# Nanobody substitutions against LURP-one-related 7

The surface this nanobody covers on Protein LURP-one-related 7, from Arabidopsis thaliana, is made of several strands, neighbouring loops and part of a helix. It mixes aliphatic and aromatic side chains with many lysines and arginines.

Target sequence: MADSETPYHPDPEDLRRIPVDLFASKKLPGLSSGDLGFADSSEHLVFILRKSSSSLKSLLDSSGVPLFSISRLHNGVWELHKGDVEKRKDLVLTVKRTSKRFSKTESEVSFAGESSENLVIKGVPFQKSCTIYSQDSIVAQTSLMYKLRQIYVGRSKFRLTIFPGSIDHSLVVAMVAIFLQG

Starting nanobody: ELQLVESGGGLVQAGGSLTVSCAASGRTFTDYAMAWSRQAPGKERELVATDTEGASTHYADTVKGRFTISRDNAKNTLYLQMNSLKPEDTAMYYCAADQWYGQWSGDFDYWGQGTQVTVSG

Backbone model:
């Protein structure tokens, strides 16, 4: 058997290779009433989701700075733009539902510009079930924790696990927020 | 602050129909996830029907095909139409609202005091 190595000190690239969990909750330190927070396992806010209406939301960083605006068009397609809801900038992606059979839903994410890679989201929005695929690889997946209080932070809506990859975590959170609306 | 008051409960014969209502006040519920939940004596609360902020509906298997949830945003009122009622539907019926998605099994921030539905026969 190989001897124990010296104490492990992961370099920054190794740390980015492990899955990241974010916990969606309405009650977190520093979270304003009415917002939905996404926190790490230590209850530190990472993202804030703020609703103006069922068709218009903002995704903010932990300091409350707007990252994206999320809007639903009358034809049911969702758009993600950089910037605040009042100062929308470039379109980043769209999400369109492509299938719904009973409670099972599929959606397609199309990135703006010349990106060739579309993503597919599958799940059951009512059950907070959502898995994002890049071709055959899983980008992110939600889960419910019915039997345990999530790190003793009041009731959480769900856990989001983001697997190592090239897709920005803020985009993943935005995609999940859109899909779970149904 | 959003407040919810249910009404329309009562005694009905098996096979009959009944509509219960939930009047909201304090603010509009247009962008809230809304739900009906029920609790029979000695049993756990059961989520019966939801009307999500994305205008999707979901029903418990025990009521599918018999119950219909709907809302009237102009009147700020939520409805539950109950048809083909059975004695097993006897329960206190509660209106609930949540600002974010709602949850299966009762994680709603706002609740009414309930209206009693009793199905005899």
């Amino acid at each position: 058997m190989a001897d124990s190595e010296t104490p492990y000190h992961p370099d920054p690239e190794d740390l980015r290779r492990i899955p990241v969990d974010l916990f969606a909750s309405k009650k977190l330190p520093g979270l304003s009433s009415g917002d939905l927070g996404f926190a790490d396992s230590s209850e530190h806010l990472v993202f804030i989701l703020r609703k103006s209406s069922s068709s218009l939301k903002s995704l903010l960083d932990s300091s409350g700075v707007p990252l994206f605006s999320i809007s639903r068009l009358h034809n049911g397609v969702w758009e993600l733009h950089k910037g605040d809801v009042e100062k929308r900038k470039d379109l980043v992606l769209t999400v369109k539902r492509t299938s719904k059979r009973f409670s099972k839903t599929e959606s397609e994410v199309s990135f703006a510009g010349e990106s060739s890679e579309n993503l597919v989201i599958k799940g059951v929005p009512f059950q907070k079930s959502c898995t994002i695929y890049s071709q055959d690889s899983i980008v992110a997946q939600t889960s419910l924790m019915y039997k345990l209080r999530q790190i003793y932070v009041g009731r959480s809506k769900f856990r989001l696990t983001i697997f190592p990859g090239s897709i920005d975590h803020s985009l993943v959170v935005a995609m999940v927020a859109i899909f779970l609306q149904g | 602050e959003l407040q919810l008051v249910e009404s329309g409960g009562g005694l009905v014969q098996a096979g009959g129909s009944l509509t219960v209502s939930c009047a909201a006040s304090g603010r509009t519920f247009t962008d809230y996830a809304m739900a009906w939940s029920r609790q029979a004596p000695g049993k756990e609360r059961e989520l019966v029907a939801t009307d999500t902020e994305g205008a999707s509906t979901h029903y418990a298997d025990t009521v599918k095909g018999r119950f219909t949830i709907s809302r009237d945003n102009a009147k700020n009122t939520l409805y539950l139409q109950m048809n083909s009622l059975k004695p097993e539907d006897t329960a206190m019926y509660y209106c609930a609202a949540d600002q974010w998605y709602g949850q299966w099994s009762g994680d709603f921030d706002y609740w009414g005091q309930g209206t009693q539905v009793t199905v005899s026969g």

All structures and binding effects described here are computed, not measured. Residues are numbered sequentially along each chain, without an antibody numbering scheme. Each mutant is made from and compared with the working design, meaning the best design so far. Substitutions are always in the binder.

## Y101F

Binder Y101, in CDR3, lies against the target's helix. What happens when it loses its hydroxyl?

Prediction: Y101F leaves predicted affinity about the same. Tyrosine contacts target A177, L180 and Q181 and hydrogen bonds to the A177 backbone. Phenylalanine gives up that bond but adds target L36 and F158 as the pose shifts, so extra nonpolar contact may offset the loss. The working design keeps Y101.

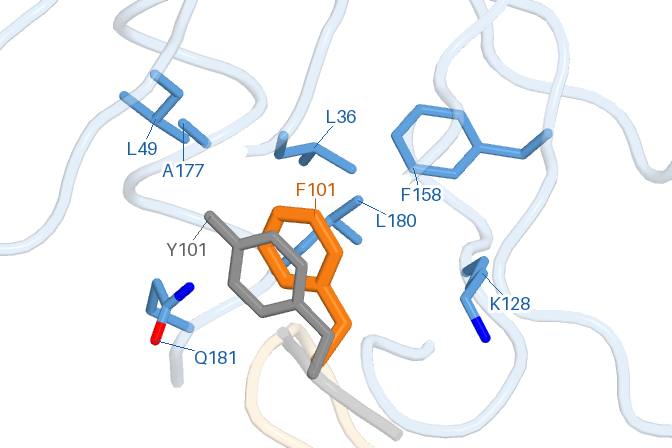
Y101F among target L36, F158, A177, L180 and Q181, with the old side chain gray, the new one orange and target residues blue. In every panel, a dashed line is a polar contact in that particular model; the text counts only contacts that most of the models share.

## E53L

How does the binder fare with leucine in place of this CDR2 glutamate?

Prediction: E53L is expected to be a far weaker binder. Glutamate forms a salt bridge with target K51 and rests against target Q181. Leucine cannot pair with a charge, which may explain the drop, but the mutant cannot be placed reliably on the target, so its contacts are unknown. E53 stays.

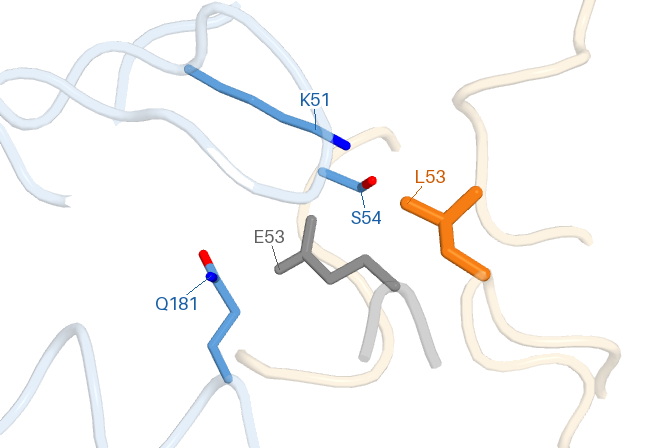
E53L beside target K51, S54 and Q181.

## A55G

Does removing a methyl group from CDR2 position 55 matter?

Prediction: With A55G, predicted affinity rises. Neither residue makes a lasting contact with the target, but neighbouring binder G54 gains a backbone-to-backbone hydrogen bond with target Q181. Glycine's flexibility probably lets the loop adopt the shape that bond requires. A55G enters the working design.

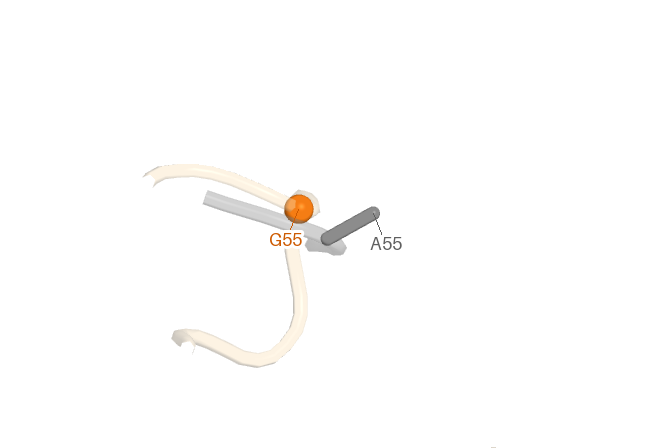
A55G, with no target residue near enough to be shown.

## T50H

Binder T50, in CDR2, sits against target F126. What does histidine do here?

Prediction: T50H makes little difference to predicted affinity. Histidine also meets F126, and in a shifted pose binder T52 replaces binder L47 against that ring. The backbone of binder W100 gains a hydrogen bond to target K157, while binder G54 loses its bond to target Q181. These exchanges appear to cancel, and the substitution is set aside.

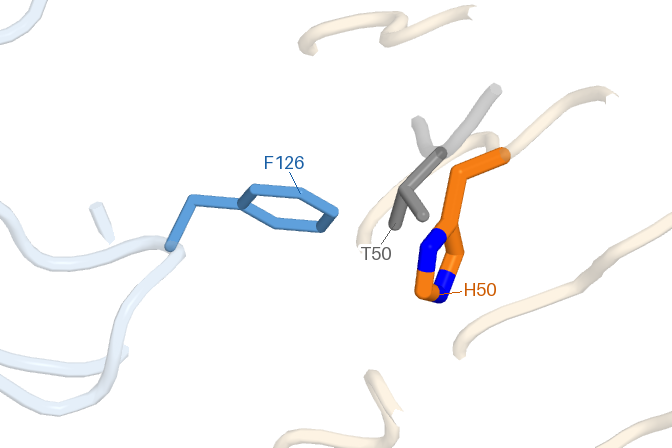
T50H next to target F126.

## T50W

What if position 50 carries the much larger tryptophan?

Prediction: T50W is expected to bind about as well as the working design. Like threonine, tryptophan contacts target F126. Binder H58 gains a hydrogen bond to target K100, but binder L47 leaves F126 and binder Y101 leaves target L36. The larger ring seems to bring no net benefit and is not kept.

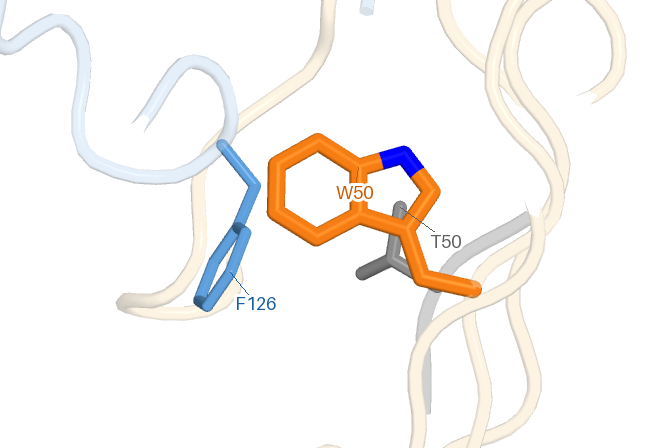
T50W next to target F126.

## T50G

What if position 50 has no side chain?

Prediction: T50G increases predicted affinity. Glycine only grazes target F126, and binder L47 loses contact with it too. However, binder T52 now lies against that ring, and binder Q103 against target K128. Extra room or flexibility may help the loops settle. The T52 contact alone is an incomplete explanation, since it also appears with histidine. T50G is carried forward.

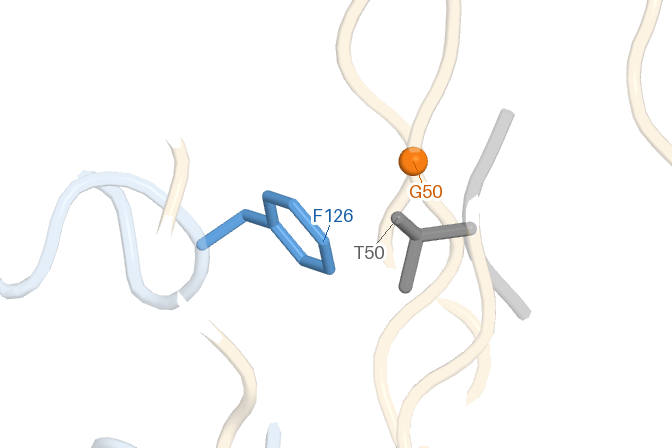
T50G next to target F126.

## Y101L

What follows from replacing the aromatic ring at binder position 101 with a branched chain?

Prediction: Y101L holds predicted affinity roughly level. Leucine keeps contact with target K128, L180 and Q181 and adds F158, but loses L36, A177 and the hydrogen bonds made by Y101. Elsewhere, salt bridges form with target K51 and R72 while one with K157 breaks, perhaps balancing the account. The working design is unchanged.

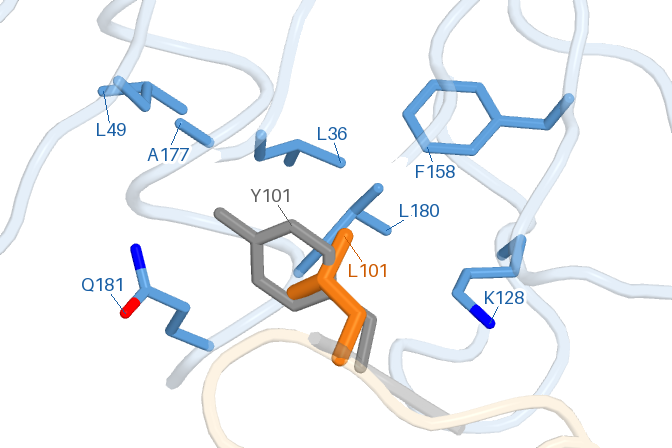
Y101L among target L36, K128, F158, A177, L180 and Q181.

## T57Q

Binder T57, in CDR2, has no persistent partner on the target. What does a longer polar side chain do?

Prediction: For T57Q, predicted affinity is essentially unchanged. Glutamine only brushes target K100. Hydrogen bonds elsewhere are traded, with the binder's G54 backbone gaining target R72 and its G102 backbone losing target K128. T57 is retained.

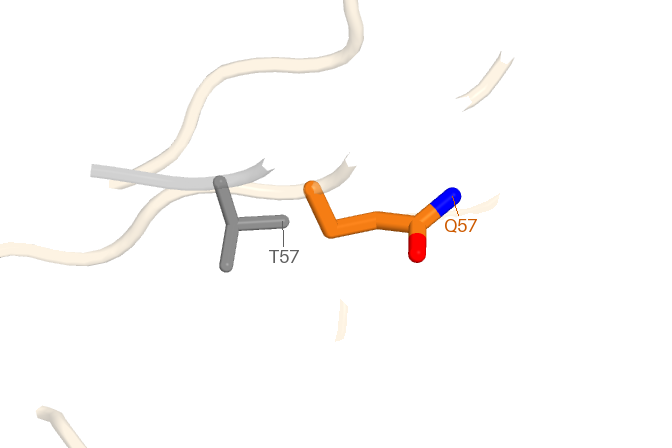
T57Q, with no target residue close enough to be drawn.

## Y101F with A55G and T50G in place

How does phenylalanine at position 101 fare now that CDR2 carries these glycines?

Prediction: This Y101F mutant is expected to be a stronger binder. The hydrogen bonds from position 101 to target A177 and K128 disappear, but the residue keeps contact with target L36, K128, A177, L180 and Q181 and adds F158. A nonpolar ring plausibly suits this largely hydrophobic patch.

Binder D31 and E53 also gain salt bridges with target K51 and R72, respectively, although binder W100 loses some contact. Because the same substitution is neutral in the starting design, its value appears to depend on the altered CDR2. Y101F joins the working design.

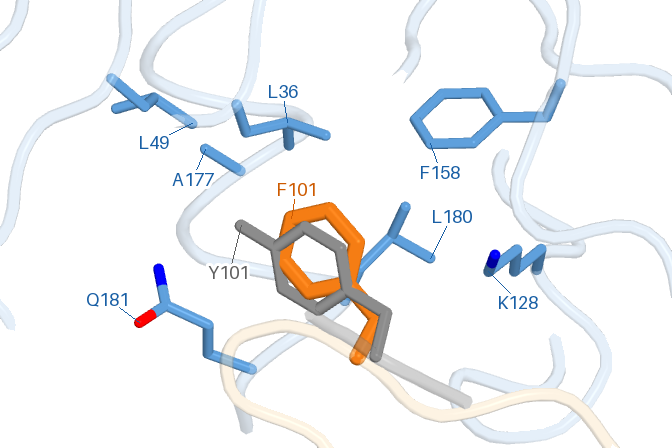
Y101F among target L36, K128, F158, A177, L180 and Q181.

## H58V

Binder H58, in CDR2, faces target loop residues S103, F126 and Q127. How does valine compare?

Prediction: Predicted affinity falls with H58V. Histidine hydrogen bonds to S103 and Q127. Valine still touches S103 and F126, but makes neither bond and no longer reaches Q127. The salt bridge from binder E53 to target R72 is also lost. Valine may be too short to span these loops, and it is not adopted.

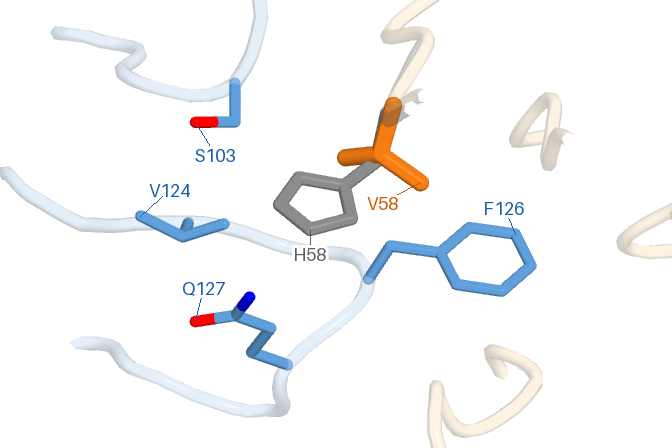
H58V facing target S103, V124, F126 and Q127.

## H58Y

How does tyrosine compare at the same position?

Prediction: Predicted affinity rises with H58Y. Tyrosine also lacks histidine's hydrogen bonds, but lies against both target F126 and Q127. Nearby, binder L47 returns to F126, binder T52 meets target P125, and binder S56 hydrogen bonds to target T105, while binder W104 leaves F126. Taken with valine, this suggests that a ring reaching Q127 matters more than the original bonds. H58Y is carried forward.

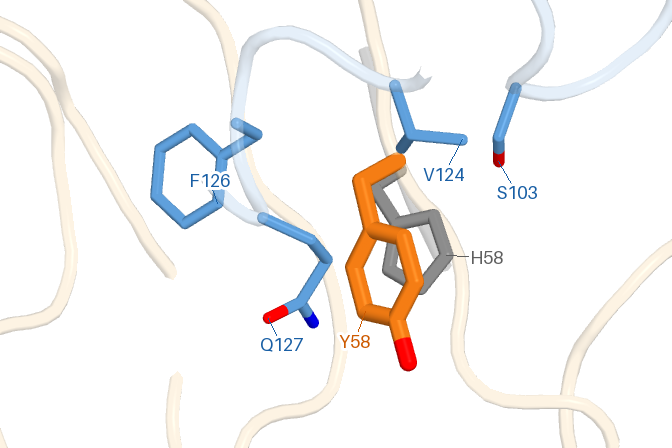
H58Y facing target S103, V124, F126 and Q127.

## T52V+D98W

What happens when a CDR2 threonine and a CDR3 aspartate both become hydrophobic?

Prediction: With T52V+D98W, predicted affinity decreases sharply. In the working design, T52 contacts target P125 and F126, and D98 forms a salt bridge with target K26. The mutant has no dependable modelled arrangement on the target. Swapping a paired charge for a bulky ring is the more drastic change, but neither substitution is tested alone, so either could be responsible. Both are dropped.

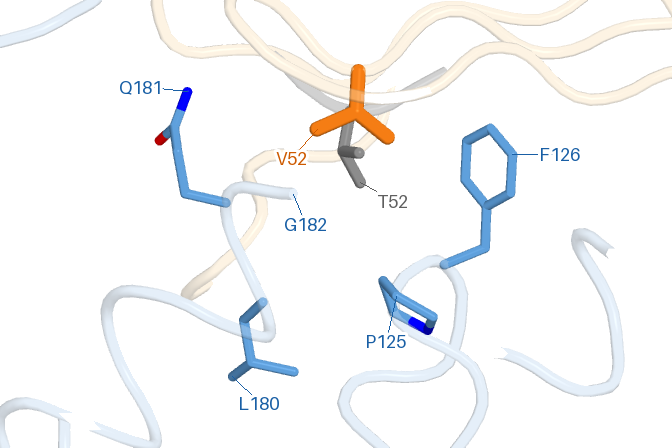
T52V near target P125, F126, L180, Q181 and G182.

## T30S+T57Q

What is the effect of pairing serine in CDR1 with glutamine in CDR2?

Prediction: T30S+T57Q is expected to bind much like the working design. Binder T30 has no regular partner, and serine merely skims target R72. Binder T57 now hydrogen bonds to target K100, whereas glutamine makes only faint contact with target F102 and S103. Hydrogen bonds gained elsewhere may offset a lost salt bridge between binder D31 and target K51. Neither substitution is kept.

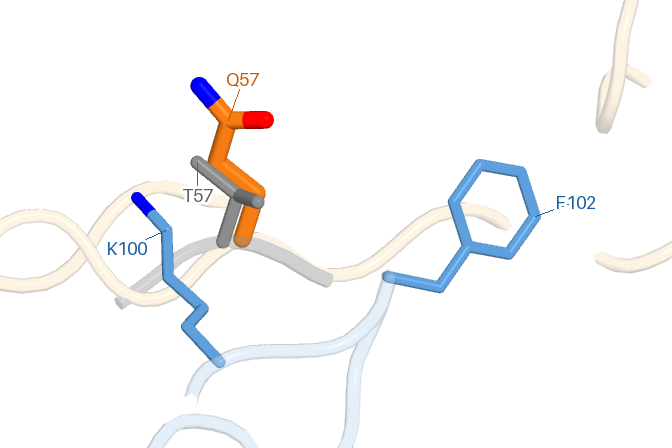
T57Q near target K100 and F102.

## T30N+S105H

What about asparagine at position 30 together with histidine in CDR3?

Prediction: T30N+S105H brings no clear change in predicted affinity. Asparagine adds only a glancing contact with target S55. Histidine exchanges serine's hydrogen bond to the backbone of target R155 for contact with target Y146. Binder D98 gains a salt bridge with target K157, but contacts with target K128 are lost. The working design stays as it is.

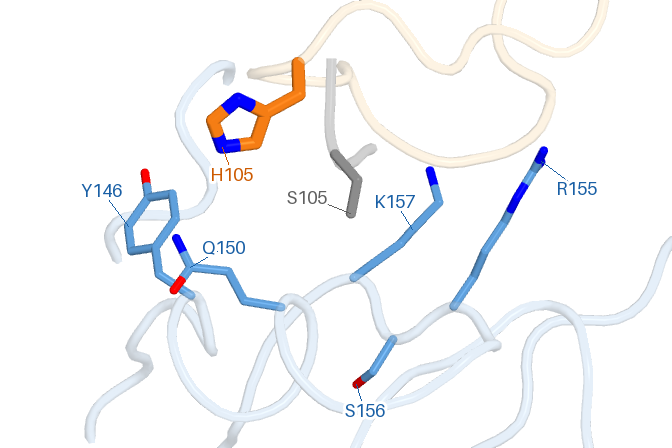
S105H near target Y146, Q150, R155, S156 and K157.

## T30D+D51I

What happens when CDR1 gains a negative charge and CDR2 loses one?

Prediction: T30D+D51I is expected to be a slightly stronger binder. D30 comes just within reach of target R72, and I51, like the aspartate before it, hardly meets target F126. Binder S56 loses its hydrogen bond to target T105. These contacts do not explain the small gain, and neither substitution can be credited alone. Both are kept.

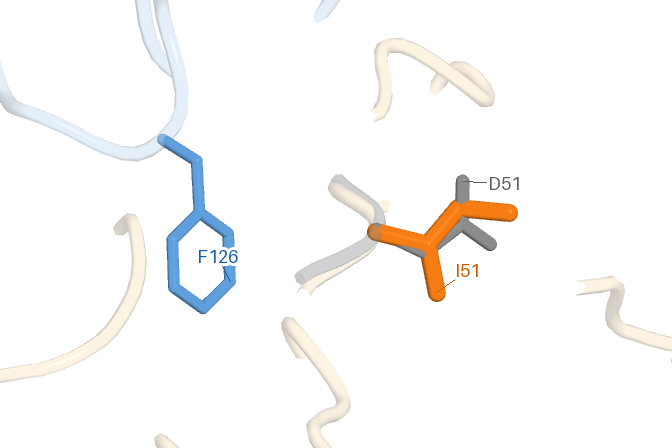
D51I near target F126.

## What the predictions favor

The best design overall carries T30D+T50G+D51I+A55G+H58Y+Y101F. Its interface is modelled with confidence, and it is expected to be a far stronger binder than the starting nanobody.

Final sequence: ELQLVESGGGLVQAGGSLTVSCAASGRTFDDYAMAWSRQAPGKERELVAGITEGGSTYYADTVKGRFTISRDNAKNTLYLQMNSLKPEDTAMYYCAADQWFGQWSGDFDYWGQGTQVTVSG

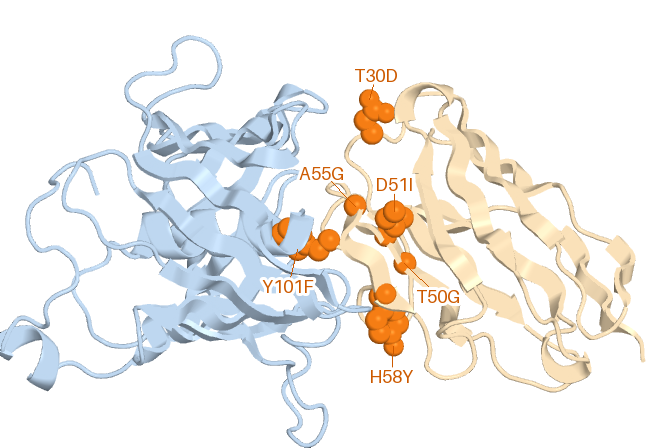
The final complex, with the target pale blue, the binder pale orange and side chains that differ from the start as orange spheres.

The predictions favor aromatic CDR3 residues around target L36. Binder W100 also contacts target L49, while binder F101 and W104 both reach target F158, and F101 lies against the helix. At position 101, leucine is tolerated, and phenylalanine is preferred once CDR2 has its added glycines.

In CDR2, they favor glycine at positions 50 and 55, in a loop whose backbone hydrogen bonds to target Q181. Position 58 does best with a ring, preferably tyrosine, which joins binder L47, T52 and F108 around target F126.

Acidic side chains suit the target's basic residues: binder D31 pairs with target K51, binder E53 with target K57 and R72, and binder D98 and D109 with target K26.

The predictions argue against leucine at 53, valine at 58 and the combination T52V+D98W, and they show no advantage for a large ring at 50 or glutamine at 57.